A tryptophan on one of the target's helices marks this binding site, which extends across neighbouring strands and loops. The target is a HicB family antitoxin from a type II toxin-antitoxin system of Aphanizomenonaceae.

Target sequence: MLSLEYYLSLKYPMSIYPEEDGGYTVMIPDLPGCMIQGDNLEEAIENINEARELWIETVYCSGKQQIHTKTYQRWFSLDMRKLAINQALSKRNEVELIKDENTGLKMENERLKIEVEKLRMEMVYKRS

Starting minibinder, 83 residues: MSEEEEFRKIQRKMVRFVAELALAIDLDDIEEVRKSLKKIIELYDEIRRKYGPKPSRREQRLLNELKVRAELAREKIRELERR

The predicted pose of the binder on its target:
Amino acid sequence: MLSLEYYLSLKYPMSIYPEEDGGYTVMIPDLPGCMIQGDNLEEAIENINEARELWIETVYCSGKQQIHTKTYQRWFSLDMRKLAINQALSKRNEVELIKDENTGLKMENERLKIEVEKLRMEMVYKRS
Amino acid sequence: MSEEEEFRKIQRKMVRFVAELALAIDLDDIEEVRKSLKKIIELYDEIRRKYGPKPSRREQRLLNELKVRAELAREKIRELERR
Repeated sequence: MLSLEYYLSLKYPMSIYPEEDGGYTVMIPDLPGCMIQGDNLEEAIENINEARELWIETVYCSGKQQIHTKTYQRWFSLDMRKLAINQALSKRNEVELIKDENTGLKMENERLKIEVEKLRMEMVYKRS
Repeated sequence: MSEEEEFRKIQRKMVRFVAELALAIDLDDIEEVRKSLKKIIELYDEIRRKYGPKPSRREQRLLNELKVRAELAREKIRELERR
């Protein structure tokens, strides 16, 4: 049985994006939608740490037991790689559907598809 | 409540609502996705009402994020309705 304290103790990689206006956007890609802003880096890090705890608490306190298996162990496992690959494939498929009439890029798309498929075979992530 | 405290309260609402949406999407739970979408739209409207004609950059970022999340929720609803 895993406690809320256990999930709050987990470490997640984060992405930091400096903004033109001098502020920062920080996100935790492995926790979908967990992002926040700050006016300086110290504030942004404090804000994202608070957001992480709120995100985890919200999901944990929902009362859905299956979340423990899907959410946290999957995010640290090989599922993280599968999630990243599936997101990349989804974006490319959307572009292909919209601009399928562009024959000038077909050969480049086939090369990229081969590379994405190689990454996909190396990683096992479930993606939304 | 200071302007900064009020803004932080709104940010916390967004984090909660988007986390709820992420969970609903992961569970393929259309009713929870609809519920989360409604909350996100209501928060969007609250921000527009409060900061309205001239939102600051940070307020506009919240509006943009909520708009993206609403679009994601609508797409998920369409997906689940096709099943």

None of these binders has been made or tested, so every structure and binding effect is a prediction. Each candidate is compared with the template, the best design up to that point.

## Candidate 1

Q: Ala19, in the binder's first helix, rests against the target's Trp55 and Thr58. What is the predicted binding consequence of Ala19Val?

A: Decline. Valine keeps the same partners, but its branched side chain probably crowds them.

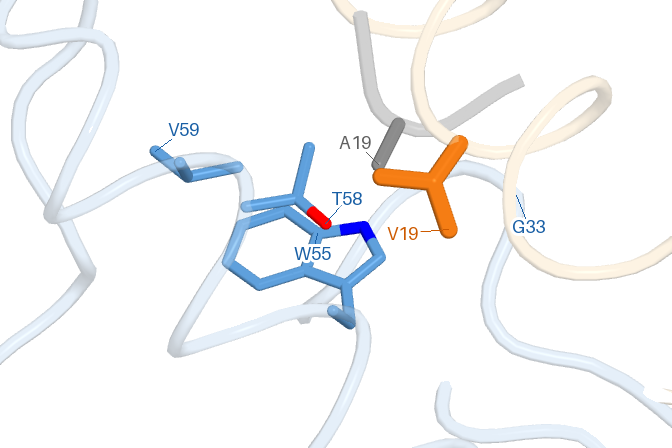
Ala19Val with target Trp55 and Thr58; in the close-ups, old side chains are gray, new ones orange and target residues blue. Throughout, dashed lines are the polar contacts of just the one model drawn; the discussion ignores those that don't recur across predictions.

## Candidate 2

Q: With Ala19Pro at that same spot, is the binder predicted to hold the target more firmly?

A: No, far less firmly. No reliable bound arrangement emerges, perhaps because proline disrupts the helix.

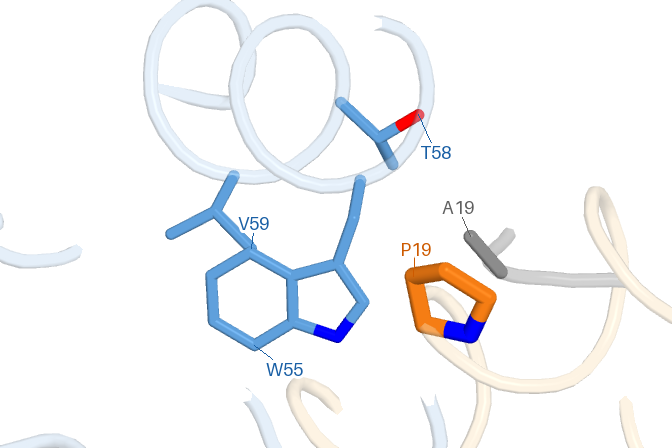
Ala19Pro with target Trp55, Thr58 and Val59.

## Candidate 3

Q: Does Ala19Leu, again facing target Trp55 and Thr58, help or harm predicted binding?

A: It harms it greatly, leaving the binder's placement uncertain. Leucine suits helices, so bulk is the likelier problem.

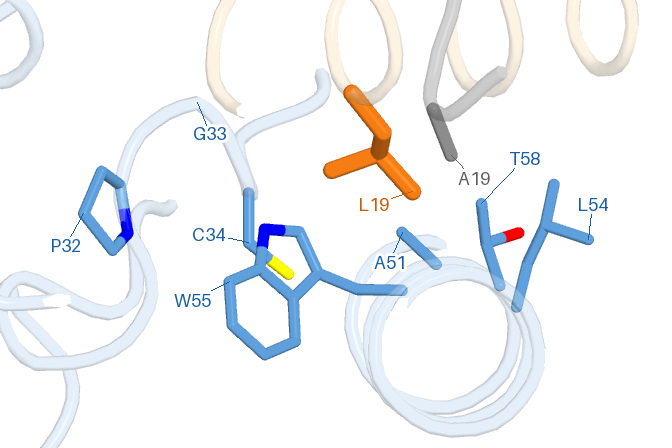
Ala19Leu with target Leu54, Trp55 and Thr58.

## Candidate 4

Q: Binder Val15 nestles among target Ala51, Leu54 and Trp55, while binder Glu20 touches Thr58. What is the predicted effect of Val15Gly with Glu20Ser?

A: A steep decline, with no dependable docking. Glycine removes a hydrophobic side chain and may loosen the helix, but the two mutations cannot be judged separately.

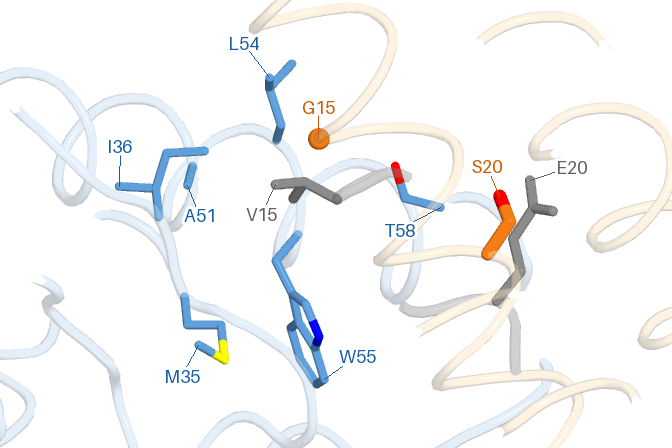
Val15Gly and Glu20Ser with target Ala51, Leu54, Trp55 and Thr58.

## Candidate 5

Q: Binder Arg8 hydrogen-bonds to target Asn47 and forms a salt bridge with Glu50. Would Arg8Thr give a firmer predicted hold?

A: No, a weaker one. Threonine makes no lasting contact, and the loss of positive charge near Glu50 may be the cost.

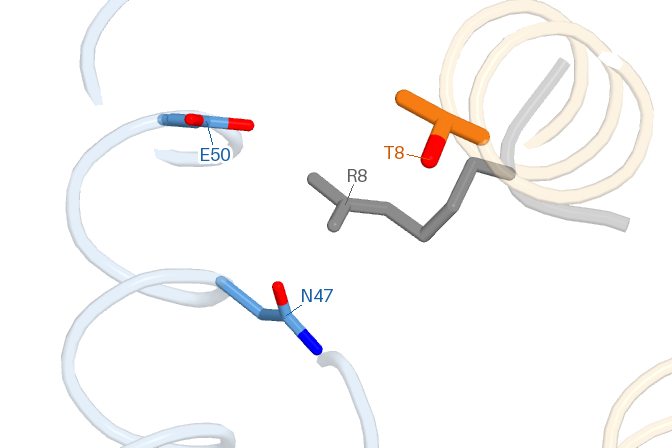
Arg8Thr with target Asn47 and Glu50.

## Candidate 6

Q: Gln11, in the binder's first helix, lies against target Ile36. Is Gln11Met expected to help or harm binding?

A: It helps, and this becomes the template. Methionine touches Asn47 as well as Ile36, plausibly filling the space better. The binder also shifts, ending a like-charge encounter between its Glu4 and target Glu43 and pairing its Arg61 with target Asp39.

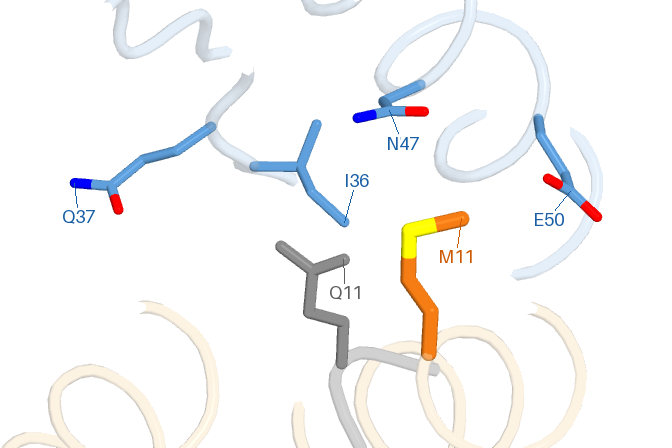
Gln11Met with target Ile36 and Asn47.

## Candidate 7

Q: In this template, binder Arg16 only grazes target Thr58. What does Arg16Asn do to predicted binding?

A: It causes a large decline, with no trustworthy placement. So faint a contact does not explain this, though asparagine is a poor helix former.

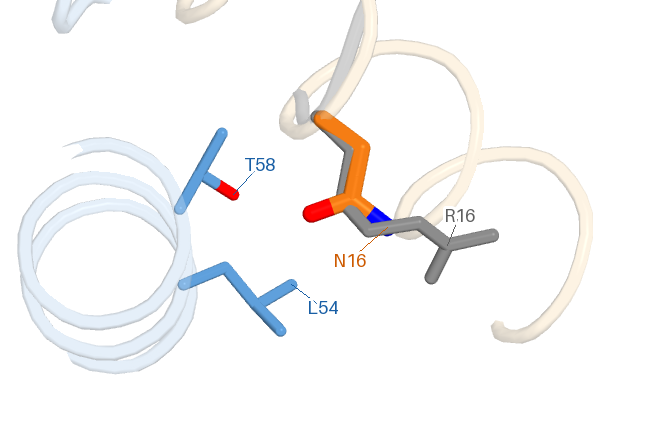
Arg16Asn with target Leu54 and Thr58.

## Candidate 8

Q: Binder Ala19 still meets target Trp55 and Thr58. Would Ala19Tyr tighten the modelled grip?

A: No, it weakens it greatly, and no convincing complex forms. As with valine and leucine, there seems to be too little room.

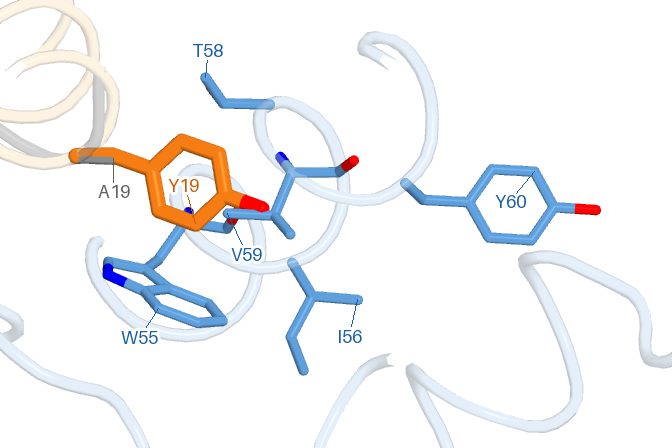
Ala19Tyr with target Trp55, Thr58 and Val59.

## Candidate 9

Q: Leu23, further along the binder's first helix, leans on target Lys64. Does Leu23Ser help or harm predicted binding?

A: It harms it. The binder moves, and serine hydrogen-bonds to target Gln65. That bond apparently cannot replace leucine's nonpolar contact.

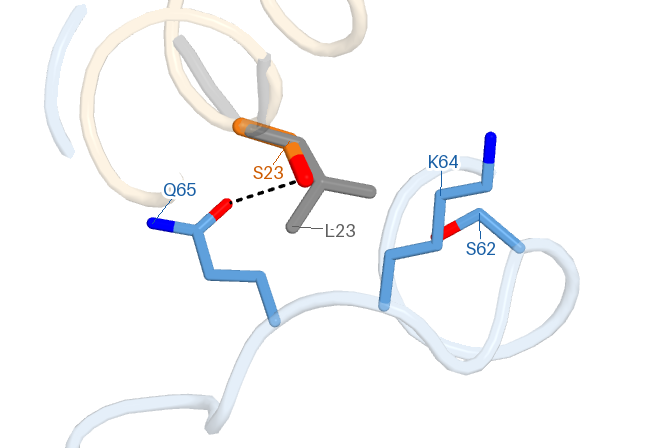
Leu23Ser with target Ser62, Lys64 and Gln65.

## Candidate 10

Q: Binder Val15 now sits against target Ala51 and Leu54. What is the predicted consequence of Val15Ile?

A: Decline. Isoleucine keeps both partners and reaches Ile36, but the binder shifts. The extra carbon may push the helix out of a better fit.

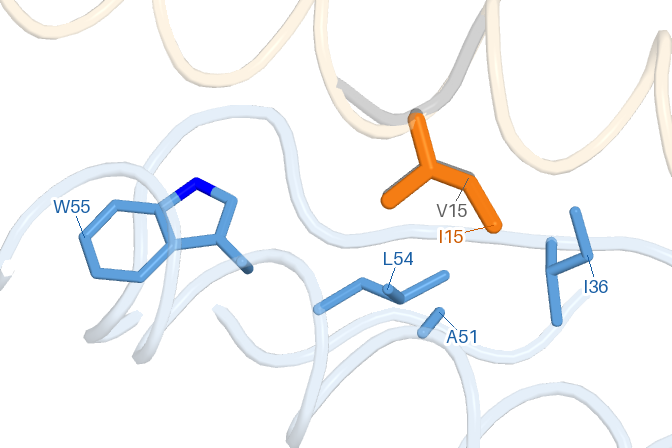
Val15Ile with target Ile36, Ala51 and Leu54.

## Candidate 11

Q: Binder Met11 touches target Ile36 and Asn47, and Glu32 in the binder's second helix pairs with target Lys64. Would Met11Arg with Glu32Asp be expected to bind more firmly?

A: Yes, more firmly, and both mutations enter the template. Arg11 keeps the Ile36 contact, hydrogen-bonds to Asn47 and forms a salt bridge with Glu50, while Asp32 still pairs with Lys64. The binder resettles, bringing its Asp26 to target Thr71 and its Glu71 to target Leu119. Arginine's long stem and charged tip seem well suited here, but neither mutation is tried alone.

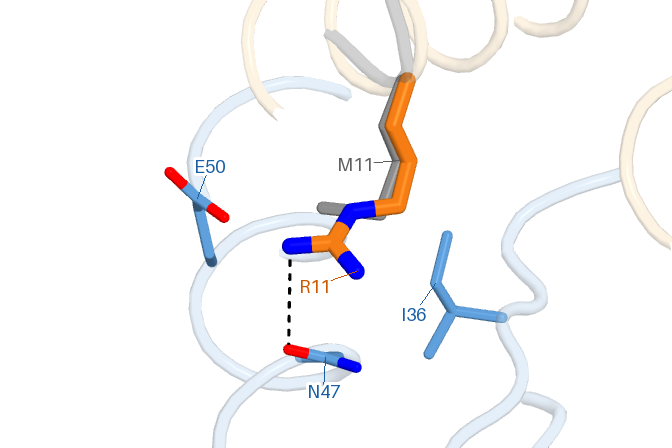
Met11Arg with target Ile36, Asn47 and Glu50.

## Candidate 12

Q: Arg61, in the binder's third helix, forms salt bridges with target Glu19 and Asp39, hydrogen-bonds to the Gly22 backbone and touches Gln37. Does Arg61Phe help or harm modelled binding?

A: It helps, and the mutation joins the template. The ring lies across target Thr25, Met35, Ile36 and Gln37, and covering this strand surface probably outweighs the lost salt bridges. As the binder shifts, its Arg69 reaches target Gly33 and its Arg11 leaves Ile36.

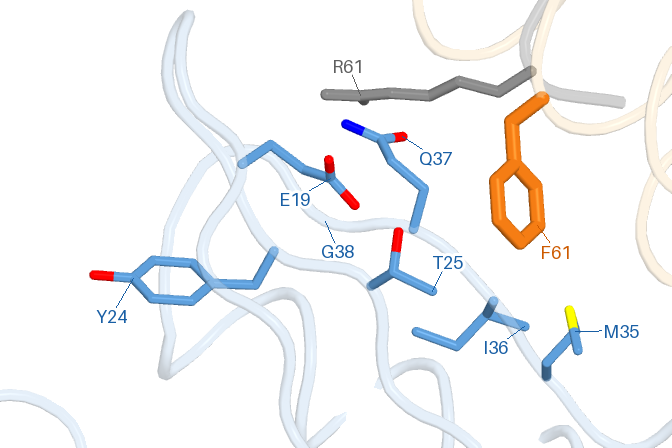
Arg61Phe with target Thr25, Met35, Ile36 and Gln37.

## Candidate 13

Q: Ala22, in the binder's first helix, touches target Pro32. What is the predicted effect of Ala22Gly?

A: Decline. Glycine loses Pro32 and only brushes target Trp75, and binder Arg69 leaves Gly33. Alanine's methyl group likely both fills a small gap and steadies the helix.

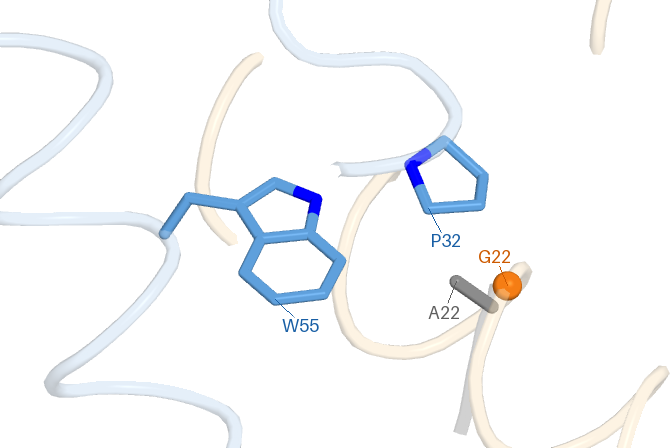
Ala22Gly with target Pro32 and Trp55.

## Candidate 14

Q: Binder Leu27 contacts the target's loop residues Lys64 and Gln66. Would Leu27Val make the predicted hold firmer?

A: No, it is about as firm as before, and the template stays. Valine meets target His68 instead, while binder Leu23 loses target Val59. This edge of the interface seems tolerant.

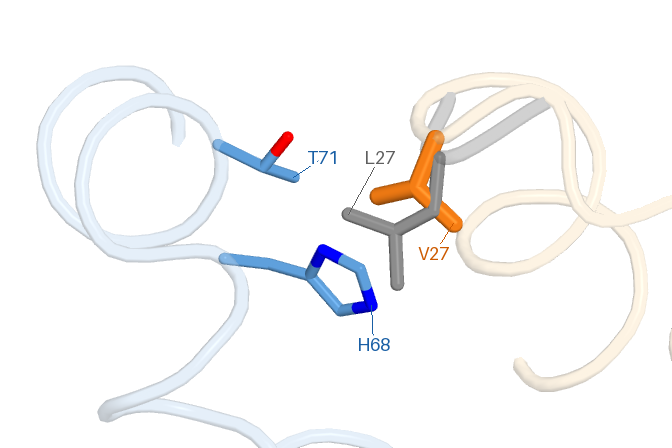
Leu27Val with target His68 and Thr71.

## Candidate 15

Q: Binder Phe61 spans target Thr25, Met35, Ile36 and Gln37, and binder Glu65 touches Met35. Does Phe61Val with Glu65Leu help or harm predicted binding?

A: Neither, really, so the pair is not kept. Val61 retains only Gln37, while Leu65 covers Gly33 and Met35, and binder Arg57 switches its salt bridge from target Asp39 to Glu19. Leucine may make up for the lost ring, though this candidate cannot separate the effects.

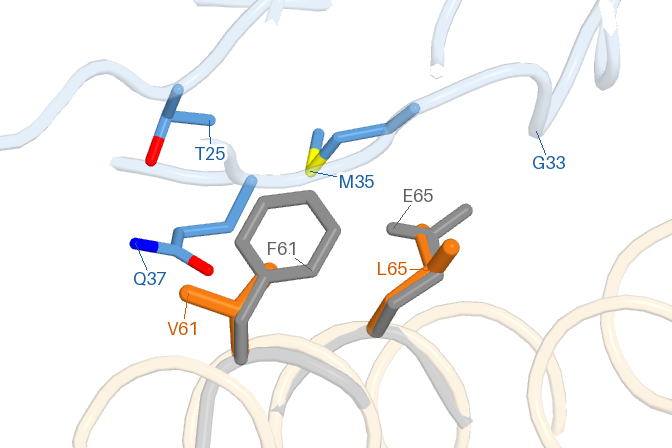
Phe61Val and Glu65Leu with target Thr25, Gly33, Met35 and Gln37.

## Candidate 16

Q: Binder Arg8 forms a salt bridge with target Glu50. What predicted change in binding follows Arg8Lys?

A: Essentially none, and Arg8 stays. Like threonine earlier, lysine makes no stable contact. However, it keeps the charge, and binder Arg11 and Arg12 now pair with Glu50, which may make this bridge dispensable.

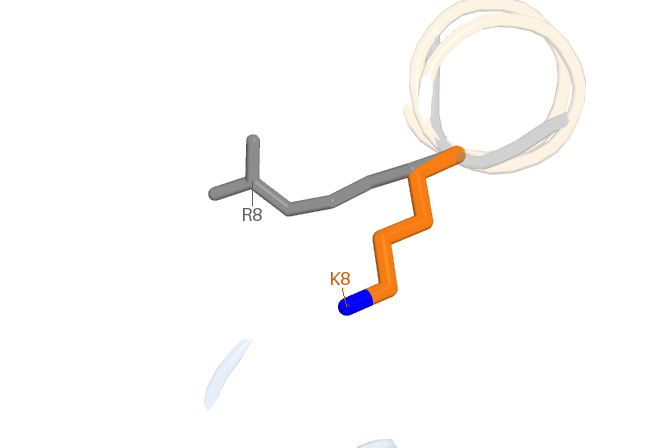
Arg8Lys, with no target residue near enough to be drawn.

## Candidate 17

Q: Binder Arg12 touches target Leu54 and pairs with Glu50, while binder Phe61 covers the strand surface around Met35. Would Arg12Phe with Phe61Trp be predicted to hold more firmly?

A: No, less firmly. Phe12 touches the same residues without the salt bridge. Trp61 hydrogen-bonds to Thr25 and still meets Met35, Ile36 and Gln37, but the binder shifts and its Leu23 and Arg69 lose contacts. The missing charge, the larger ring or both could be responsible.

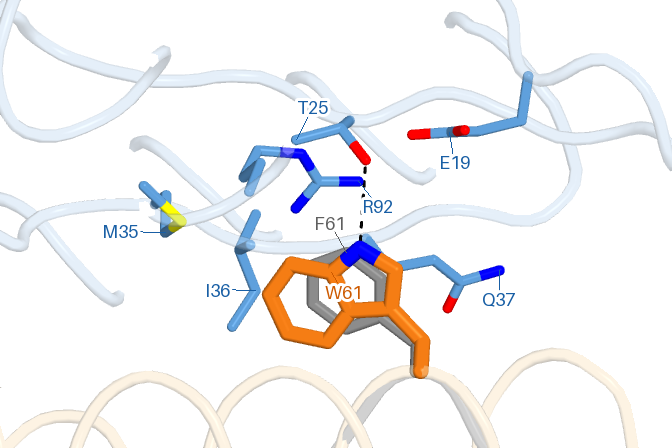
Phe61Trp with target Thr25, Met35, Ile36 and Gln37.

## What the target wants

The best design is candidate 12, which carries Gln11Arg, Glu32Asp and Arg61Phe. Its interface is modelled with confidence, and its predicted binding is far better than that of the starting design.

Final sequence: MSEEEEFRKIRRKMVRFVAELALAIDLDDIEDVRKSLKKIIELYDEIRRKYGPKPSRREQFLLNELKVRAELAREKIRELERR

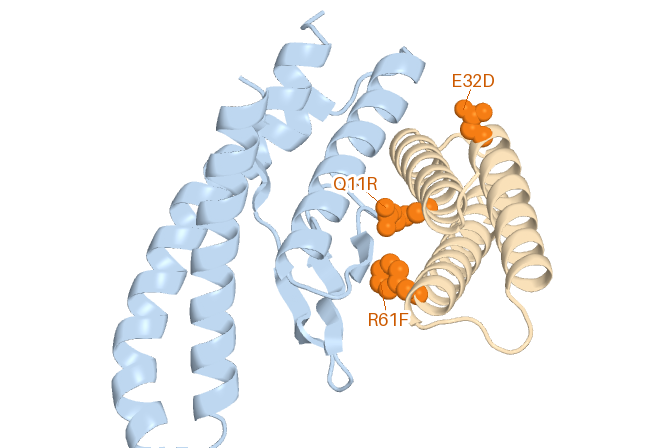
The final complex, with the target pale blue, the binder pale orange and side chains that differ from the start as orange spheres.

The predictions favor compact nonpolar side chains along the binder's first helix: Val15 against target Ala51, Leu54 and Trp55, Ala19 against Trp55 and Thr58, and Ala22 against Pro32. Beside them, binder Leu23 supplies a larger nonpolar contact with target Val59 and Lys64.

Around this core, they favor positive charge at binder positions 8, 11 and 12, facing target Glu50, and the best design sets its Asp29 and Asp32 against target Lys64. From the third helix, phenylalanine at 61 suits the strand surface around target Met35 better than arginine, although valine there with leucine at 65 does about as well.

The models argue against extra bulk at binder positions 15 and 19, proline at 19, glycine at 22, and short polar replacements for Arg8, Arg16 or Leu23. An added contact or hydrogen bond does not by itself ensure better predicted binding.